The target is the toxin component of a bacterial toxin-antitoxin system: MKYYDWNKEKNDLLKIERDISFEQVVIAIESGGLLEIVKHPNSRKYPNQKIYLVNIDNYVYLAPFVEDEEKIFLKTIIPSKKATRKYLFKGGDTK

The starting antibody Fv, with heavy (HC) and light (LC) chains each numbered sequentially, is: VH: QVQLVQSGAEVKKPGASVKVSCKASGYTFDFGEVHWVRQAPGQGLEWMGYIYPYTGYTKYNEKFKGKATMTSDTSASTAYMELSSLRSDDTAVYYCARVEYDKEFMGYWGQGTTVTVSS VL: DIVMTQSPSTLSASVGDRVTITCKASQSVRKFLAWYQQKPGKAPKLLISDATSLESGVPSRFSGSGSGTEFTLTISSLQPDDFATYFCQQRFGKPYTFGQGTKLEIK

In silico complex, binder last:
């Protein structure tokens, strides 16, 4: 079973800037909030990176990560209005 | 490697608007931020805001909310900033700059776009 | 807004001198501070990130120190290519403000 890790100072900045944390991402993954795992869109530059798409409080976040044999290292957390509409709101609000 | 090429200089009259483009040279946008920074003549640097082009997520300096609109076209690897209701004190060089998604500071800069507003 | 105040505003020095530029924040920004170099007519160039981390391709004569509210950029042996204006920037709290700049003039 791999453990989750991250840069502690990045986590602090995410809390300040985006009101979101790596702990919340892990809780979401472990409690049924994981929607999809996708490859990094720049697969040439980042061939070994994947992205968790996670639902946290009815909003979708992208959490890029790398992994090795022992751990999953979370890089950042990006809010996505586009992914929120796609996964959580099927053609509802047009405005 | 990563290069940011901005649109050319603009001369505008008060009340007009302008849209500055910032095209990434290379393959595709990744999970980086594109920041916009202005520099009025003989002045320092002023942070205006950023966009994550891939997701459309934005953060604005409150001073520029309503003045600046940041957008992106990921298929064209281009970010845009539109300035509305131009006044003479909007005369400045406008830079785009990239922050890699795992970094905090602007490591790649466009060449700047001079916007001149005069009657 | 977090105000970043640089000193001195202008500094004249000779090739080979050790120069120091200071940046003070109106409240703690921890280590979330960068230094940029800007030459006339050019875009800024990132020199130092996270207060002390030298960016790739930047000469080792540049170094950064400090945390919290006081930060220093040092050039250990000034070269002709170092004529420029230097800016600090914080990324602890929005808006991500720059210092007013320090113009380094080489005699």
């Amino acid at each position: 079973m791999k453990y989750y890790d991250w840069n502690k100072e990045k986590n602090d900045l995410l809390k300040i800037e985006r009101d979101i944390s790596f702990e919340q991402v892990v809780i979401a993954i472990e409690s049924g909030g994981l929607l999809e795992i996708v490859k990094h869109p720049n697969s040439r530059k980042y061939p070994n990176q994947k992205i968790y798409l996670v639902n946290i409080d009815n909003y979708v976040y992208l959490a890029p990560f790398v992994e090795d044999e022992e751990k999953i290292f979370l890089k950042t957390i990006i809010p996505s209005k586009k992914a929120t509409r796609k996964y959580l709101f099927k053609g509802g609000d047009t405005k | 490697q990563v290069q940011l090429v901005q649109s050319g200089a603009e001369v505008k009259k008060p009340g007009a608007s302008v849209k500055v483009s910032c095209k990434a040279s290379g393959y595709t946008f990744d999970f980086g931020e594109v920041h916009w920074v202005r520099q009025a003549p003989g002045q320092g640097l002023e942070w205006m805001g950023y966009i994550y082009p891939y997701t459309g997520y934005t953060k604005y300096n409150e001073k520029f909310k309503g003045k600046a609109t940041m957008t992106s076209d990921t298929s064209a690897s281009t970010a845009y900033m539109e300035l509305s209701s131009l006044r003479s004190d909007d005369t400045a060089v406008y830079y785009c700059a990239r922050v890699e998604y795992d970094k905090e500071f602007m490591g790649y800069w466009g060449q700047g776009t001079t916007v001149t507003v005069s009657s | 807004d977090i105000v970043m105040t640089q000193s001195p505003s202008t500094l004249s020095a000779s090739v080979g001198d050790r120069v120091t530029i200071t940046c003070k924040a109106s409240q703690s920004v921890r280590k979330f501070l960068a230094w940029y170099q800007q030459k006339p007519g050019k875009a800024p160039k990132l020199l130092i990130s996270d207060a002390t981390s030298l960016e790739s391709g930047v000469p080792s004569r540049f170094s950064g120190s400090g945390s919290g509210t006081e930060f220093t950029l040092t050039i250990s042996s000034l070269q002709p290519d170092d004529f420029a204006t230097y800016f600090c920037q914080q990324r602890f709290g929005k808006p991500y403000t720059f210092g007013q700049g320090t113009k380094l003039e080489i005699k």

All structures and binding outcomes here are computer predictions, not measurements.

## Mutant 1: CDR-H1 and CDR-H2

Does HC Tyr27Gln/Tyr50Asn help or hurt binding?

It hurts predicted binding badly, and the starting design remains the baseline. HC Tyr27 has no steady target contact, whereas HC Tyr50 hydrogen-bonds to target Glu17 and Arg18. Asparagine may be too short to reach them, but the mutant cannot be placed reliably, and neither replacement is tested alone.

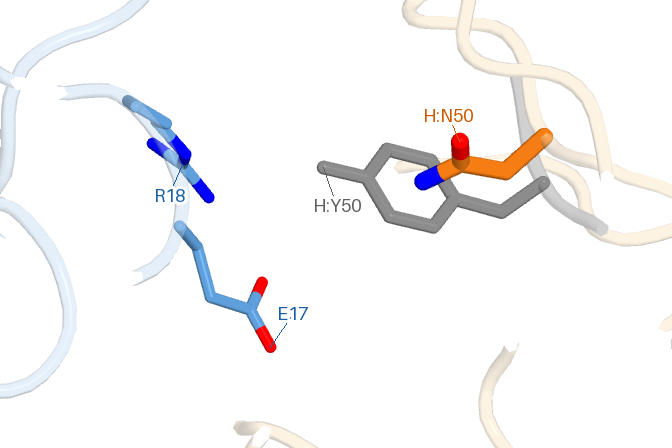
HC Tyr50Asn, old side chain gray and new orange, beside target Glu17 and Arg18 in blue. Here and below, any dashes link polar atoms that lie close in one sampled model; the discussion ignores those that don't recur across predictions.

## Mutant 2: CDR-H2 and CDR-L1

Does HC Tyr54Asp/LC Phe32Trp bring stronger binding than the baseline?

No, modelled binding weakens sharply. LC Trp32 keeps the contacts with target Glu9 and Leu13 and adds Lys10. HC Asp54 trades packing against target Pro41 for a hydrogen bond to the Lys81 backbone. Losing that nonpolar contact may be costly, though the bulkier tryptophan could also be responsible.

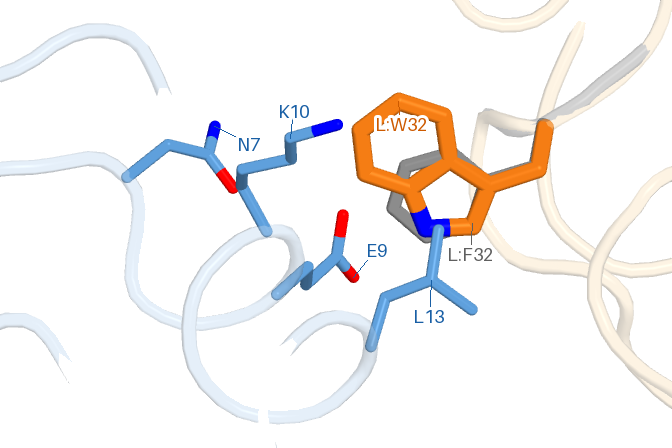
LC Phe32Trp with target Glu9, Lys10 and Leu13, the old binder overlaid on the new pose.

## Mutant 3: CDR-H2

Would you agree that HC Tyr50Trp/Tyr57His improves on the baseline?

No, it is predicted to bind far worse. In the baseline, HC Tyr50 bonds to target Glu17 and Arg18, and HC Tyr57 rests on target Pro79. Tryptophan's bulk and missing hydroxyl may disrupt those bonds, but no dependable pose emerges to show it.

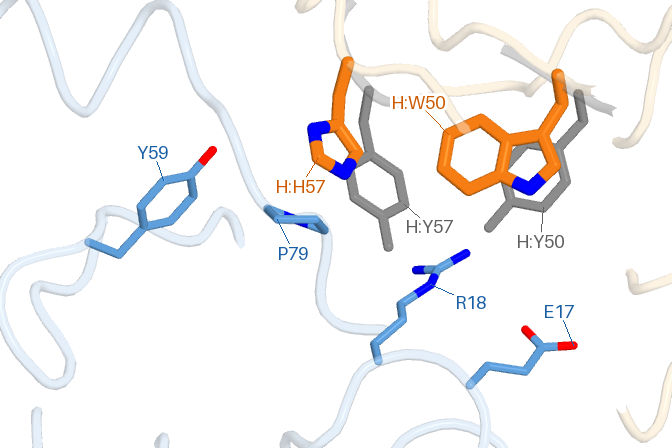
HC Tyr50Trp/Tyr57His with target Glu17, Arg18 and Pro79.

## Mutant 4: CDR-H1 and CDR-L1

Is HC Phe31Val/LC Arg30Lys a help or a hindrance?

Neither: predicted binding is about the same, and the baseline stays. LC Lys30 preserves the salt bridge to target Asp12. HC Phe31 touches target His40, Pro41, Ile51, Leu62, Pro64 and Ile78, while valine reaches only Ile78. The contacts do not explain why so much lost packing is tolerated.

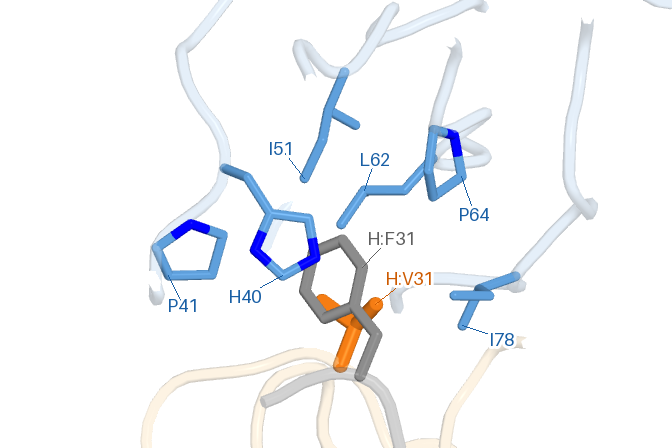
HC Phe31Val with target His40, Pro41, Ile51, Leu62, Pro64 and Ile78.

## Mutant 5: CDR-L1

Does LC Arg30Ser strengthen binding?

No, computed binding weakens. Short, neutral serine loses the salt bridge to Asp12 on a target helix, and HC Tyr50 also loses its bond to target Arg18. Since lysine keeps the bridge and is tolerated, a long, positive side chain probably matters here.

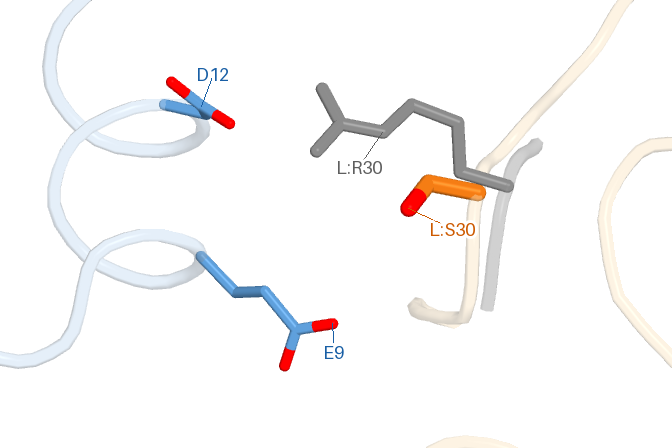
LC Arg30Ser with target Glu9 and Asp12.

## Mutant 6: CDR-H2 and CDR-H3

Is it fair to call HC Tyr57Phe/Glu104Asp a better binder than the baseline?

No, it is expected to bind worse. HC Phe57 still meets target Pro79 and adds Arg18. HC Asp104 keeps the salt bridge to target Lys10 but no longer touches Leu13. Either the missing hydroxyl or the shorter acid could account for the decline.

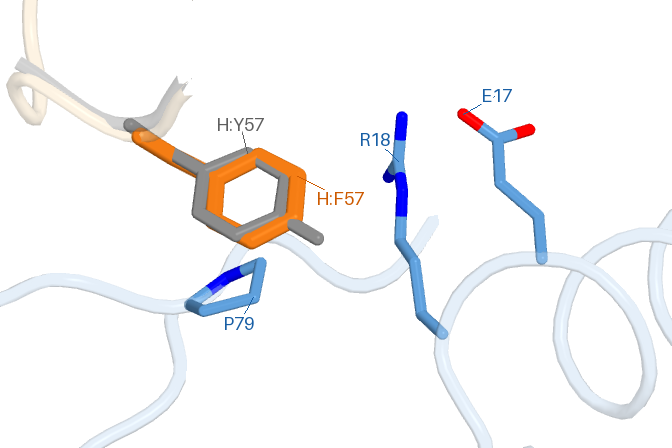
HC Tyr57Phe with target Glu17, Arg18 and Pro79.

## Mutant 7: CDR-L1

Does LC Phe32Val hurt or help?

It hurts predicted binding. The phenyl ring lies against target Glu9 and Leu13, a helical turn apart, while valine touches only Leu13. A small branched side chain probably covers too little of this helix face.

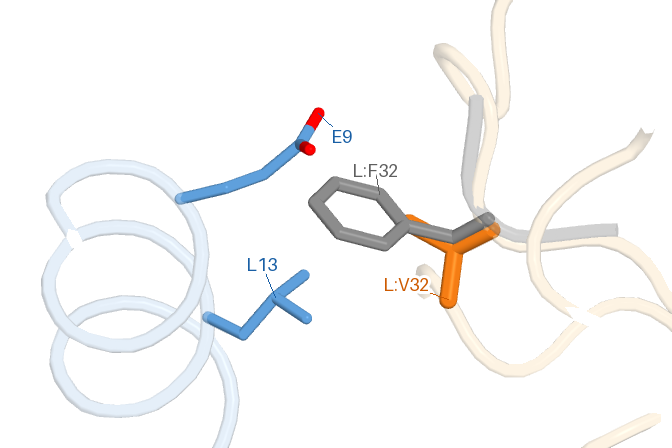
LC Phe32Val with target Glu9 and Leu13.

## Mutant 8: CDR-L3

Does LC Phe92Tyr produce tighter binding?

No, modelled binding roughly matches the baseline, which is kept. Both rings sit against target Ile16, suggesting that the aromatic surface does the work and the hydroxyl adds little.

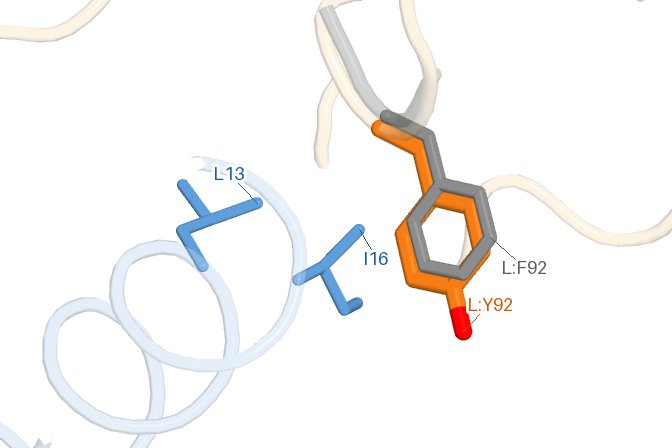
LC Phe92Tyr with target Leu13 and Ile16.

## Mutant 9: CDR-H1 and CDR-H3

Would a claim that HC Glu33Phe/Glu104Asp beats the baseline hold up?

No, predicted binding is far worse. HC Phe33 replaces a salt bridge to target Arg18 with packing against Arg18 and Ile78, while HC Phe31 loses target Leu62, Pro64 and Ile78. HC Asp104 this time retains both target Lys10 and Leu13. The lost charge pair and crowding by the new ring are plausible causes, though the aspartate may contribute.

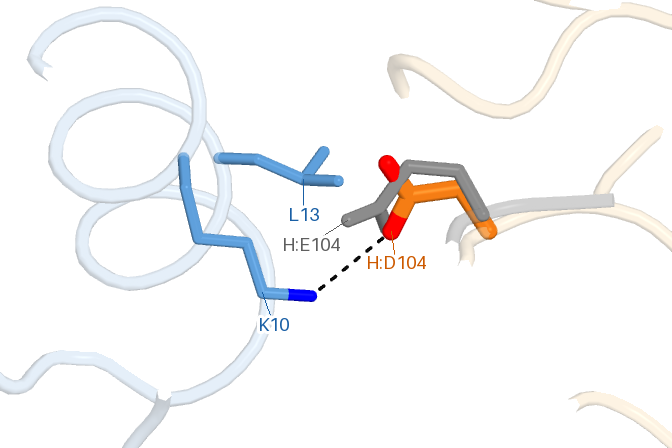
HC Glu104Asp with target Lys10 and Leu13.

## Mutant 10: CDR-H2

Is binding helped or hurt by HC Gly56Glu?

Predicted binding is helped, and this mutant becomes the baseline. Glycine has no steady target contact, whereas glutamate forms a salt bridge with Arg85 on a positively charged target helix. Neighbouring HC Thr55 gains backbone-to-backbone hydrogen bonds with target Lys81 and Lys82, suggesting that the charge pair helps seat the loop.

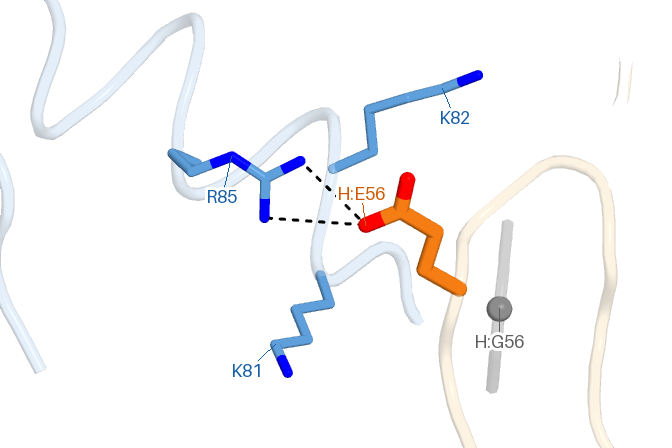
HC Gly56Glu with target Lys81, Lys82 and Arg85.

## Mutant 11: CDR-H1 and CDR-H2

Does HC Thr28Asp/Tyr52Phe give stronger binding than this baseline?

Yes, computed binding is much stronger, and both replacements are carried forward. HC Asp28 touches target Asn42, where threonine has no steady partner. HC Phe52 stays against target Ile78 but gives up tyrosine's hydrogen bond and packing with Arg18. A purely nonpolar ring may suit that spot, but the contacts do not explain so large a gain, and neither replacement can be credited alone.

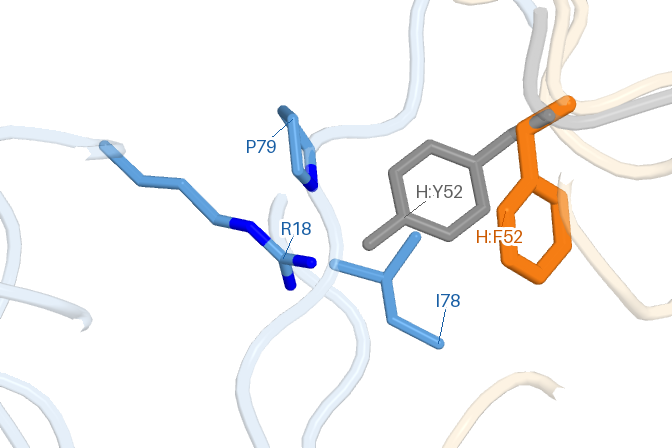
HC Tyr52Phe with target Arg18, Ile78 and Pro79.

## Mutant 12: CDR-H2 and CDR-L3

Would you agree that HC Thr55His/LC Tyr96Asn makes a better binder?

No, it is modelled to bind far worse. HC His55 gains packing against target Leu62 and Ile78 and a hydrogen bond to Ser80, but loses threonine's bonds to the target backbone at Pro79 and Lys82. LC Asn96 loses tyrosine's hydrogen bond and packing with target Glu17. Disturbed backbone pairing and shorter reach may both matter.

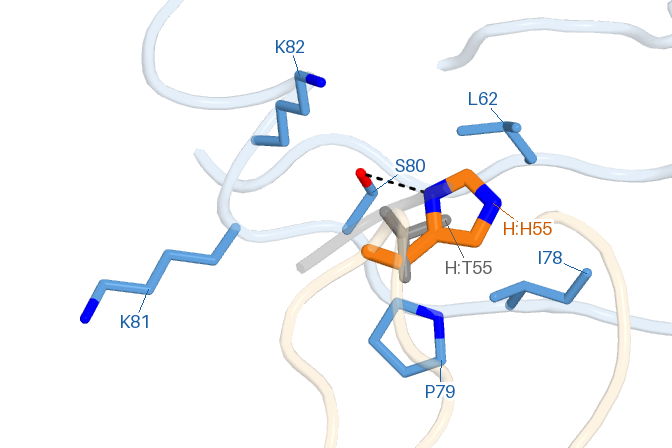
HC Thr55His with target Leu62 and Ile78 through Lys82.

## Mutant 13: CDR-H3 and CDR-L3

Does HC Tyr101Lys/LC Arg91Tyr help or harm binding?

It greatly harms predicted binding, and the pose shifts. HC Lys101 keeps a hydrogen bond to target Gln49 and contact with Lys75, but loses the ring's packing against His40, Tyr46, Pro64 and Ile78. LC Tyr91 exchanges a salt bridge to target Glu17 for contact with Leu13. The cause could be lost aromatic surface, lost charge pairing or both.

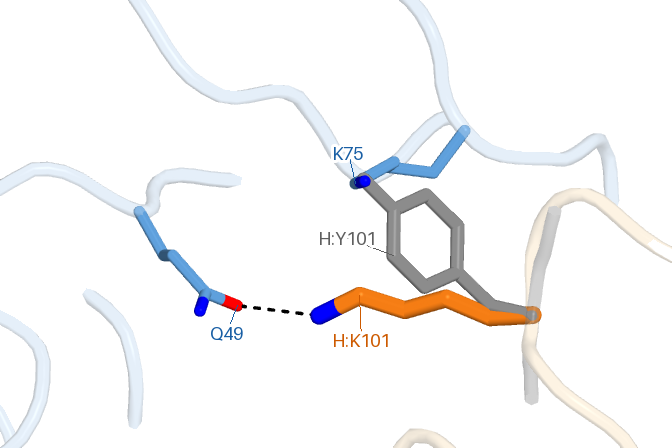
HC Tyr101Lys with target Gln49 and Lys75, the old binder overlaid on the new pose.

## Mutant 14: CDR-H2

Does stronger binding result from HC Thr55His/Glu56Trp?

No, it is predicted to weaken greatly. HC His55 again loses the bonds to the target backbone at Pro79 and Lys82. HC Trp56 lies against target Lys81 and Arg85 but cannot form glutamate's salt bridge. Added bulk seems a poor substitute for these polar interactions.

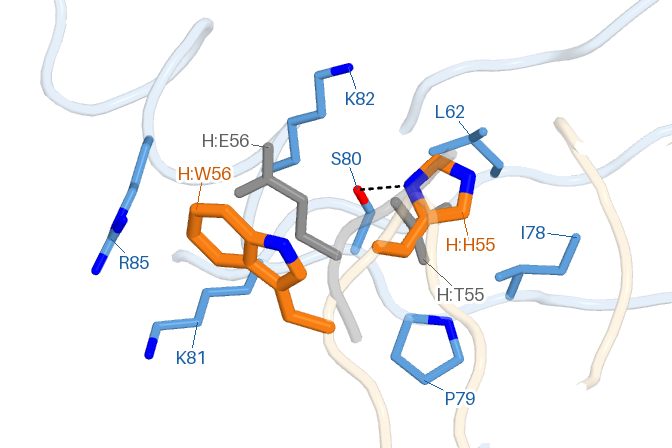
HC Thr55His/Glu56Trp with target Leu62, Ile78 through Lys82, and Arg85.

## Mutant 15: CDR-H3 and CDR-L3

Is it fair to say HC Asp102Leu/LC Pro95Ser outperforms the baseline?

Yes, it is predicted to bind better, and both replacements join the baseline. HC Leu102 trades a salt bridge with target Lys75 for packing against Lys75 and Thr76, whose carbon atoms may suit a nonpolar partner. LC position 95 has no steady target contact either way, but removing proline could alter the loop, so the credit cannot be assigned.

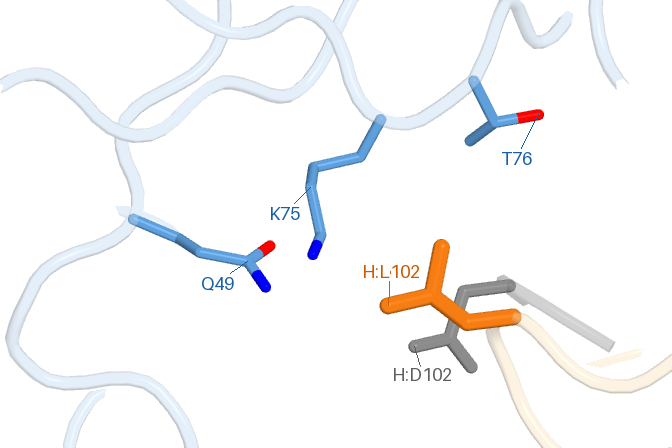
HC Asp102Leu with target Gln49, Lys75 and Thr76.

## Mutant 16: CDR-L3

Does LC Arg91Ser/Lys94Tyr hurt or help?

It severely hurts modelled binding, so the baseline stands. LC Arg91 forms a salt bridge with target Glu17, while LC Lys94 only grazes target Ile16. The mutant's placement is too uncertain to read contacts from, but losing that bridge would fit the drop seen with LC Tyr91 too.

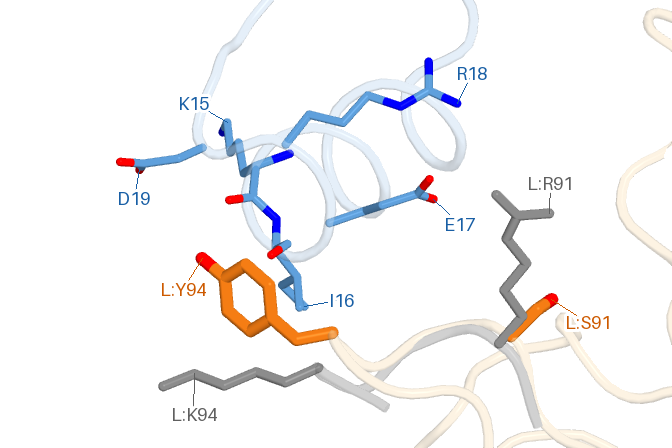
LC Arg91Ser/Lys94Tyr overlaid on the earlier pose, with target Lys15 through Asp19.

## What does this target want from a binder?

The best design, predicted to bind far better than the start, carries HC Thr28Asp/Tyr52Phe/Gly56Glu/Asp102Leu and LC Pro95Ser: VH: QVQLVQSGAEVKKPGASVKVSCKASGYDFDFGEVHWVRQAPGQGLEWMGYIFPYTEYTKYNEKFKGKATMTSDTSASTAYMELSSLRSDDTAVYYCARVEYLKEFMGYWGQGTTVTVSS VL: DIVMTQSPSTLSASVGDRVTITCKASQSVRKFLAWYQQKPGKAPKLLISDATSLESGVPSRFSGSGSGTEFTLTISSLQPDDFATYFCQQRFGKSYTFGQGTKLEIK

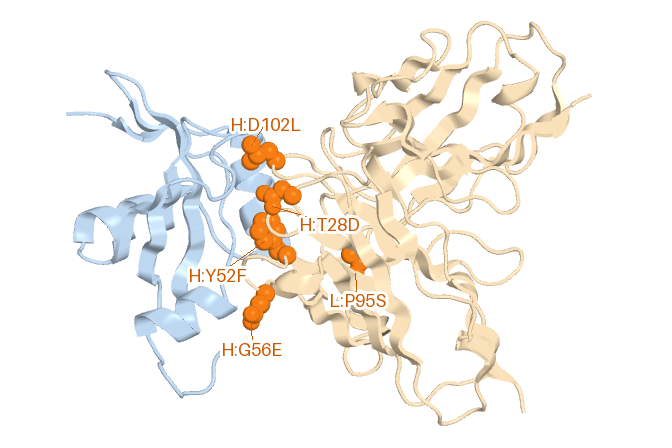
The final complex, target pale blue and binder pale orange, with side chains that differ from the start as orange spheres.

Along the target helix from Glu9 to Arg18, the predictions favor complementary charges and aromatic cover. Single replacements support a long, positive side chain at LC 30 and phenylalanine over valine at LC 32, while LC 92 accepts phenylalanine or tyrosine. Paired replacements suggest, less firmly, keeping LC Arg91, LC Tyr96, HC Glu33 and HC Tyr50 around target Glu17 and Arg18, and HC Glu104 at target Lys10.

From target Ile78 to Arg85, they favor glutamate at HC 56 and, on paired evidence, compact HC Thr55 against the backbone. HC Tyr54 and Tyr101 appear to supply useful aromatic packing. HC Phe52 is favored together with HC Asp28, and HC Leu102 together with LC Ser95.

The predictions generally disfavor shortening the side chains that reach the target's Glu9 to Arg18 helix, or trading salt bridges and backbone hydrogen bonds for bulky rings. Packing alone is an unreliable guide: mutants with HC His55 add some and fare far worse, while the mutant with HC Val31 sheds much and holds level.